Client: Which surface of the target, the pyruvate kinase C-terminal domain-containing protein, does the binder cover?

Consultant: A mostly greasy one, with polar edges. Target helices supply Tyr114, Ile117, Val118, Thr121, Leu124, Leu125, Val133 and Phe176; a strand adds Val180 to Ile183; loops contribute Asp110, Val112, Leu178 and Leu190. The binder lays two helices across it, joined by a loop. Every structure and every verdict here comes from computer prediction; nothing has been tested at the bench, so real binding remains unknown.

Client: These are the two chains, each numbered sequentially.
Target: MVVEKSIIYFDKPGEVNTDRVLEAAKKRADELGIRDIVVASTRGGTGVKAVEAFKGYNVVVVTHSAGFREPGGQELEGAAAEKIRKGGGKILTTGHPTAGIDRAIRSKFDTVGYSEIVAQTLRLLCQGMKVVVEIAAMAADAGLIPADKDVVAIAGSSRGADTAVVIKPANSMRLFDLVVREIIAKPSAL
Starting binder, the first template: VDDDDEDAYEGEEAQDYRIARFRANQIMDLVKQMFGDQVSPRDLRIMRRKVIRMIREYLKAKREQ

In silico complex, binder last:
Amino acid sequence: MVVEKSIIYFDKPGEVNTDRVLEAAKKRADELGIRDIVVASTRGGTGVKAVEAFKGYNVVVVTHSAGFREPGGQELEGAAAEKIRKGGGKILTTGHPTAGIDRAIRSKFDTVGYSEIVAQTLRLLCQGMKVVVEIAAMAADAGLIPADKDVVAIAGSSRGADTAVVIKPANSMRLFDLVVREIIAKPSAL
Amino acid sequence: VDDDDEDAYEGEEAQDYRIARFRANQIMDLVKQMFGDQVSPRDLRIMRRKVIRMIREYLKAKREQ
């Protein structure tokens, strides 16, 4: 049987799209029998909404690494973290494959490494596309999602969500094995 | 444009272009494998040109420091 599906394209990126993206992601996850969900959330708001929308699923909420803004600092709000955990979600705070050592090298020597070029290339599609690829790899590296089964990944441009994909993850050292199976929603325009 | 434009550049700019083209092709192979048919051939060509330009600008900026 062949199943056709459409992509939702948003006129504008950003937080305004969060509820629609979560709705579309949930519908597609249910259609495909996918129960592993990875969602980016810096301050926790998107994460709280995701654990509520995906009750009973394996929901991994990926934050910025500690020290992303200030040494040792963390942007995730304590109240949001508590709601995420009470909702059964898992919080992942770890290094970013596309921003760690290469960011330090660029800051010190003003030279760009391959991982940052990969990130910038994915951003040509949209910011959320770079993020869904990155958090899928991070969650797989953490052992929080299977690397051999499709998951749904959800991310955005700043706050909230505007991008959702069906993705077969890969560990970051095997990034060429990662496949974006379907784009569920994204901001329009390359 | 790629191979057809090699003679438009001389010296270090020609080497920058060759490096940028080579590295952009490696990155675009990743994009093709990751997204399959979900990124059109037209969009792949646009992305490739932008990646080449990005790397060339980085190489030029570093040389001028």

Client: Round one is Y58H. Tyr58, on the binder's helix 2, packs against the target's Val112. Can the Y58H variant out-bind the template?

Consultant: No, it is predicted to fall far short, so the template keeps Tyr58. The model no longer places the binder with confidence, leaving no reliable new contacts to read. Histidine is also a ring, but a smaller and more polar one, which probably suits the contact with Val112 less well.

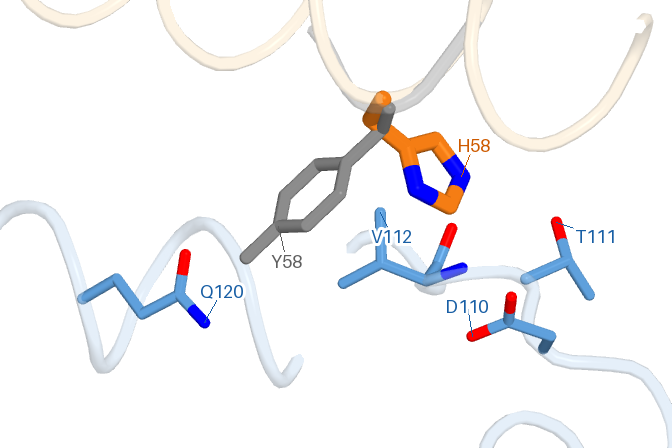
Y58H laid onto the earlier design's pose, with the old side chain in gray, the new one in orange and the target's Asp110, Thr111, Val112 and Gln120 in blue. Only one of the repeated predictions is pictured each time, with dashes for its possible hydrogen bonds; the description keeps to bonds found in a majority of the models.

Client: Next, D43Y. Asp43 sits on helix 2 and touches the target's Leu190. If I introduce D43Y, does binding go down?

Consultant: Yes, the predicted drop is large, and Asp43 stays. Once more the variant has no trustworthy docked arrangement. Tyrosine might seem a natural partner for a leucine, so the contact alone doesn't explain the result. The replacement also swaps a small acid for a bulky neutral ring, and either change could be to blame.

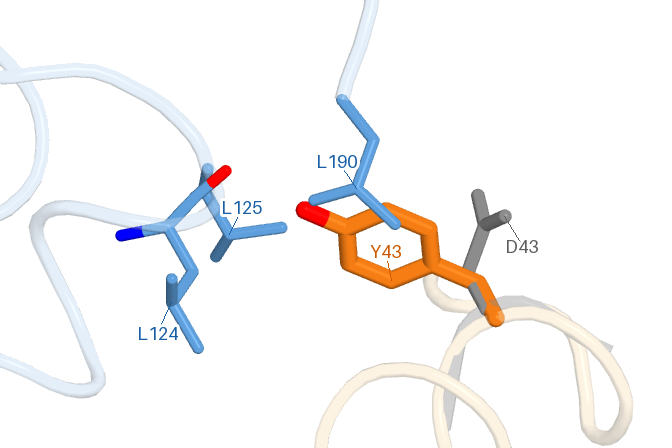
D43Y laid onto the earlier design's pose, with the target's Leu124, Leu125 and Leu190.

Client: The same position, now with D43H. Asp43 still touches the target's Leu190 in the template. I'm worried D43H might wreck binding. Should I be?

Consultant: Yes, binding is predicted to worsen greatly, and the template is unchanged. The model can't settle on a position for this variant either. Histidine, like tyrosine, is larger than aspartate and lacks its negative charge, so the two rounds agree without showing which property matters.

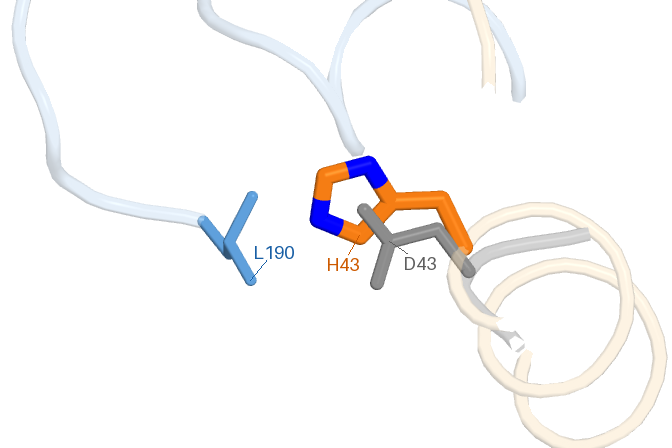
D43H beside the target's Leu190.

Client: Now D29Q, on helix 1. Asp29 lies at the margin, only just reaching the target's Phe176. Is binding lost with D29Q?

Consultant: No, the prediction is a gain, a plain one, and D29Q enters the template. Gln29 has the same marginal contact with Phe176, so the contacts don't account for the improvement. Losing a negative charge may help, since the target has its own acid, Asp177, next to Phe176 in sequence, but that is a guess.

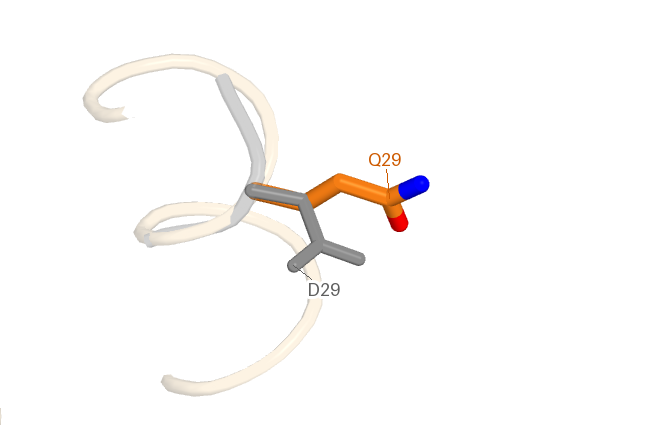
D29Q on the binder, where no target residue is close enough to be drawn.

Client: With Gln29 in place, F22R. Phe22 is near the start of helix 1 and makes only slight contact with the target's Tyr114. What is the expected affinity change for the F22R variant?

Consultant: A large decrease, so Phe22 remains. The predicted complex loses its definition. So slight a contact hardly explains so big a loss. Phe22 may matter more inside the binder, where a charged arginine would be a poor substitute for a greasy ring, though the contacts listed can't confirm it.

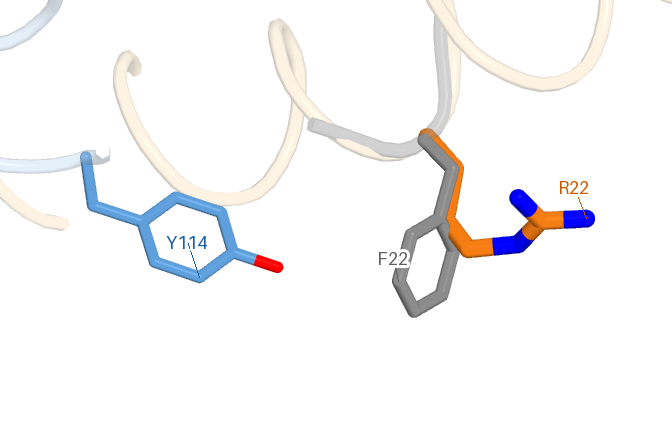
F22R beside the target's Tyr114.

Client: Further along helix 1, L30V. Leu30 packs against the target's Val118, Leu175 and Phe176. Give a verdict on L30V: tighter, looser, or same binding?

Consultant: Looser, by a wide margin in the prediction; Leu30 stays. No dependable pose emerges. Valine is just as greasy but smaller, so it probably fills the space among those three residues less completely.

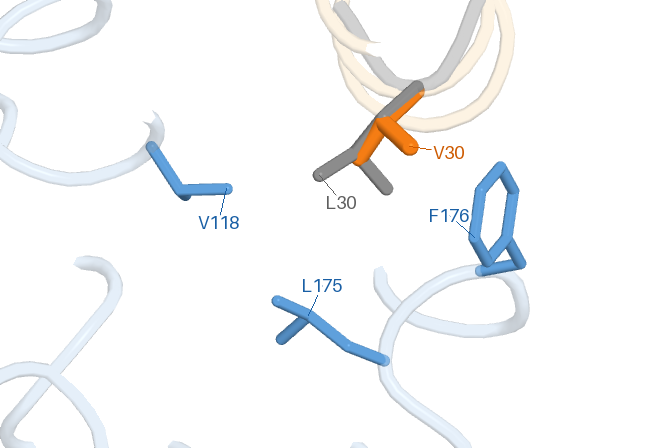
L30V laid onto the earlier design's pose, with the target's Val118, Leu175 and Phe176.

Client: Then Q33R. Gln33, on helix 1, packs on the target's Phe176, and its side chain hydrogen-bonds to that residue's backbone. Can the Q33R variant out-bind the template?

Consultant: No, it roughly ties in the prediction, so the template keeps Gln33. Arg33 preserves both the packing and the hydrogen bond, and adds a salt bridge with the target's Asp177. That extra attraction brings no predicted advantage, perhaps because a charge gives up favorable contact with water when it is buried at an interface.

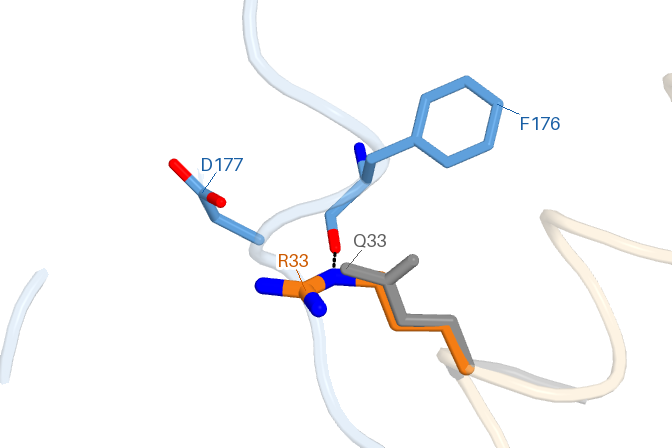
Q33R beside the target's Phe176 and Asp177.

Client: Back to helix 2 for Y58R. Tyr58 still packs on the target's Val112. If I introduce Y58R, does binding go down?

Consultant: Yes, sharply, according to the model, and Tyr58 stays. The variant's placement is too uncertain to interpret. Arginine is long enough to reach but charged and not aromatic; with histidine failing here too, the site seems to favor tyrosine's large, uncharged ring.

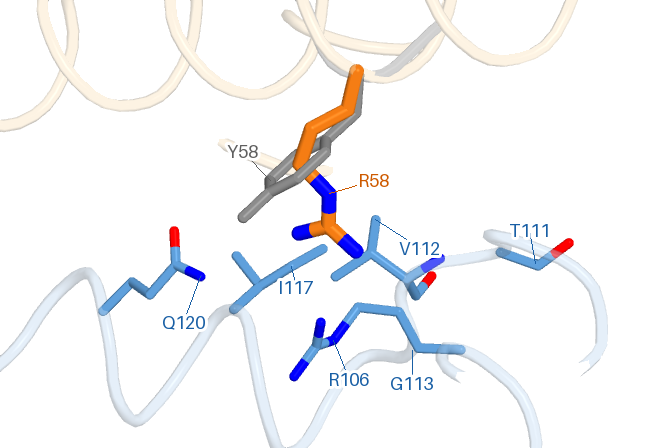
Y58R laid onto the earlier design's pose, with the target's Arg106, Thr111, Val112, Gly113, Ile117 and Gln120.

Client: Position 33 again, with Q33E. Gln33 has the same packing and side-chain hydrogen bond to Phe176's backbone. I'm worried Q33E might wreck binding. Should I be?

Consultant: Yes, a severe loss is predicted, and Gln33 is retained. The model finds no convincing way to seat the variant. Glutamate is close to glutamine in size, so charge is the likelier culprit: a negative side chain here would sit near the target's Asp177, which the positive Arg33 could pair with.

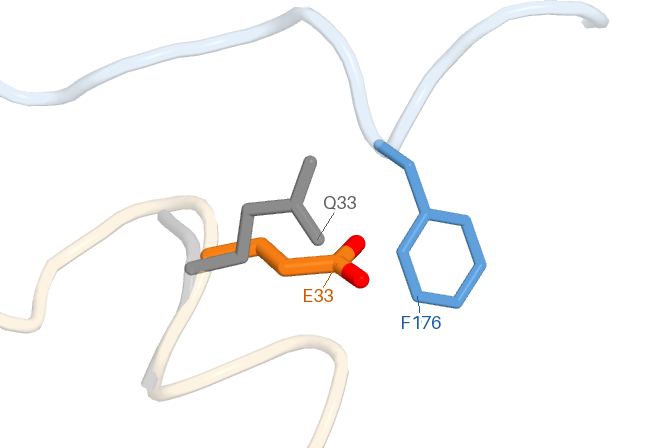
Q33E laid onto the earlier design's pose, with the target's Phe176.

Client: Now I27V, in the middle of helix 1. Ile27 packs against the target's Tyr114, Ile117, Val118 and Thr121. Is binding lost with I27V?

Consultant: No, it's predicted to improve plainly, and I27V joins D29Q in the template. Val27 touches the same four residues. Elsewhere, Met34 no longer packs on Leu175, and Gln38 loses its hydrogen bond to Ile183's backbone, so the contacts don't explain the gain. Perhaps the smaller side chain simply fits more comfortably.

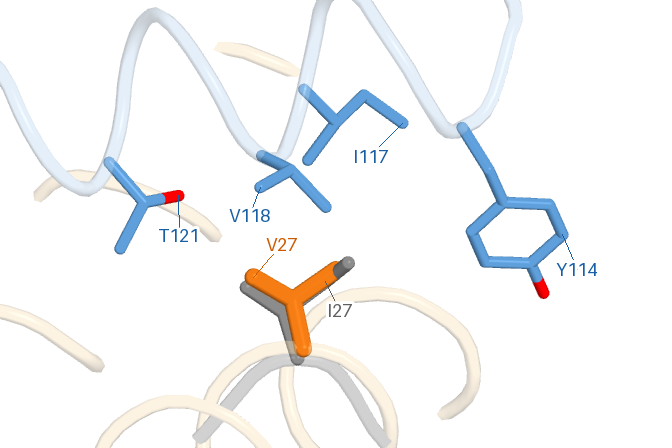
I27V beside the target's Tyr114, Ile117, Val118 and Thr121.

Client: On that template, Q33A. Gln33 still packs on Phe176 and hydrogen-bonds to its backbone. What is the expected affinity change for the Q33A variant?

Consultant: A steep decrease, so Gln33 stays. The predicted docking falls apart. Alanine is small and has no side-chain group to hydrogen-bond, so it can't replace what glutamine offers, whereas Arg33 could.

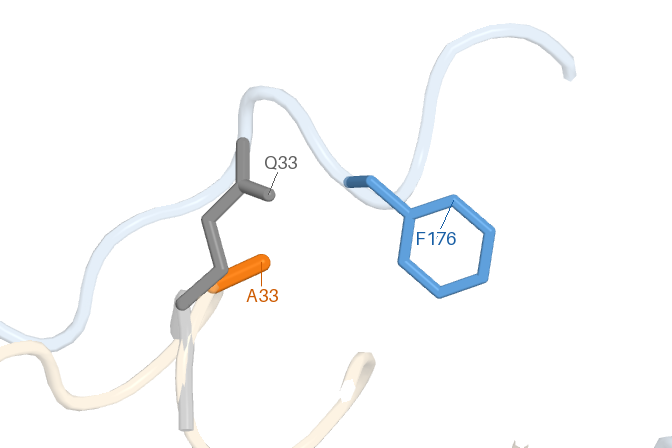
Q33A beside the target's Phe176.

Client: R23F next. Arg23, on helix 1, packs against the target's Tyr114. Give a verdict on R23F: tighter, looser, or same binding?

Consultant: Looser, and heavily so in the prediction; Arg23 is kept. The variant yields no pose worth trusting. Phenylalanine could in principle stack on a tyrosine, but it gives up arginine's positive charge and hydrogen-bonding ability, which probably count for more here.

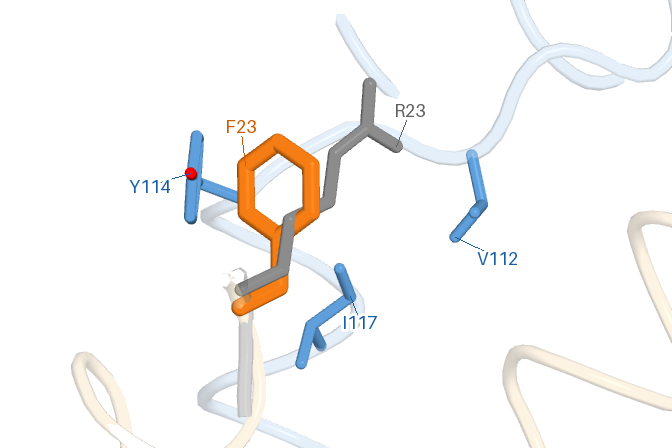
R23F laid onto the earlier design's pose, with the target's Val112, Tyr114 and Ile117.

Client: Q33E returns, this time on a template that also carries Val27. Gln33's contacts with Phe176 are as before. Can the Q33E variant out-bind the template?

Consultant: No, it again falls far behind in the prediction, and the template stands. The binder's position is still unresolved. The added Val27 doesn't rescue the acid, which fits the idea that negative charge is unwelcome beside this part of the target.

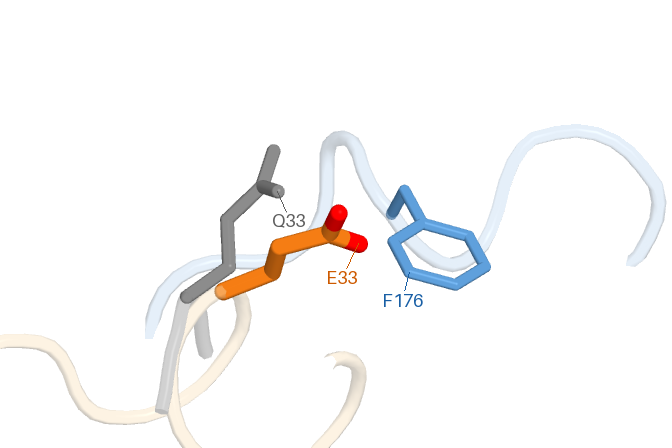
Q33E, in the later template, laid onto the earlier design's pose with the target's Phe176.

Client: To the loop between the helices, with Q38V. Gln38's side chain hydrogen-bonds to the backbone of the target's Arg181. If I introduce Q38V, does binding go down?

Consultant: No, it goes up plainly in the prediction, and Q38V enters the template. Val38 gives up that hydrogen bond but packs on Val180, Glu182 and Ile183. Nearby, Met34 regains Leu175 and Phe35 gains Val133. Greasy contact with the strand probably outweighs the lost polar one.

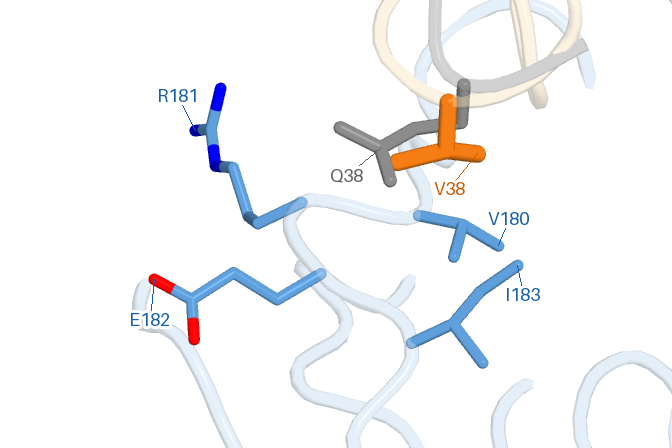
Q38V beside the target's Val180, Arg181, Glu182 and Ile183.

Client: And Q26V, on helix 1. Gln26 packs on the target's Tyr114 and hydrogen-bonds with it. I'm worried Q26V might wreck binding. Should I be?

Consultant: Yes, a large loss is predicted, so Gln26 stays. Here the new contact can be read: Val26 still packs on Tyr114, but the hydrogen bond is gone. Its loss is the likely reason.

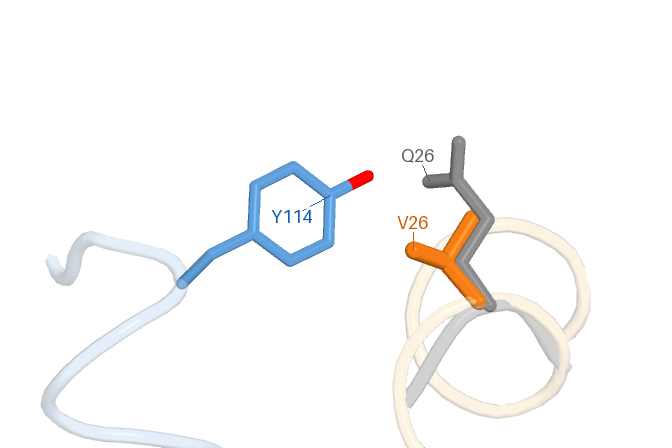
Q26V beside the target's Tyr114.

Client: So which design finishes as the overall best?

Consultant: The template carrying D29Q/I27V/Q38V, predicted to bind far better than the starting design.
Final binder: VDDDDEDAYEGEEAQDYRIARFRANQVMQLVKQMFGDVVSPRDLRIMRRKVIRMIREYLKAKREQ

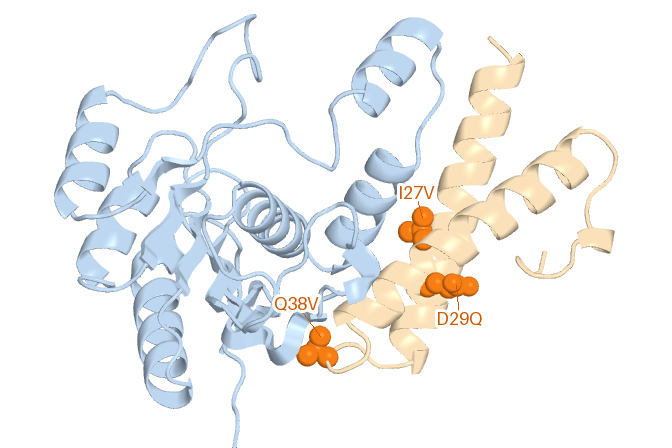
The whole final complex, target in pale blue and binder in pale orange, with the side chains that differ from the start as orange spheres.

Client: What, then, does this target want from a binder?

Consultant: The predictions favor a greasy core with selected polar contacts around it. On helix 1, Leu30 should keep its full size against Val118, Leu175 and Phe176, since valine fails there. Yet position 27 prefers valine to isoleucine, so size has to be judged site by site. Met34 and Phe35 extend the core towards Val133, Leu125 and Val180, though neither was varied. In the loop, a greasy valine at 38 suits the strand better than glutamine.

Around Tyr114, keep Gln26 for its hydrogen bond and Arg23 for its polar, charged character; in the final model Arg23 also hydrogen-bonds to Val112's backbone. At 33, use glutamine or arginine, and avoid glutamate and alanine. Hydrogen bonding is a tentative reason, because the final model shows Gln33 only packing on Phe176. At 58, keep tyrosine, which in the final model packs on Asp110, Thr111 and Val112 and hydrogen-bonds to the backbone of the first two; histidine and arginine both fail.

Some preferences lack a clear cause. Asp43 resists both tyrosine and histidine, Phe22 resists arginine despite its slight contact, and glutamine beats aspartate at 29 with no new contact. Above all, avoid trading a polar residue for a greasy one by habit: it helps at 38 but hurts at 23, 26 and 33.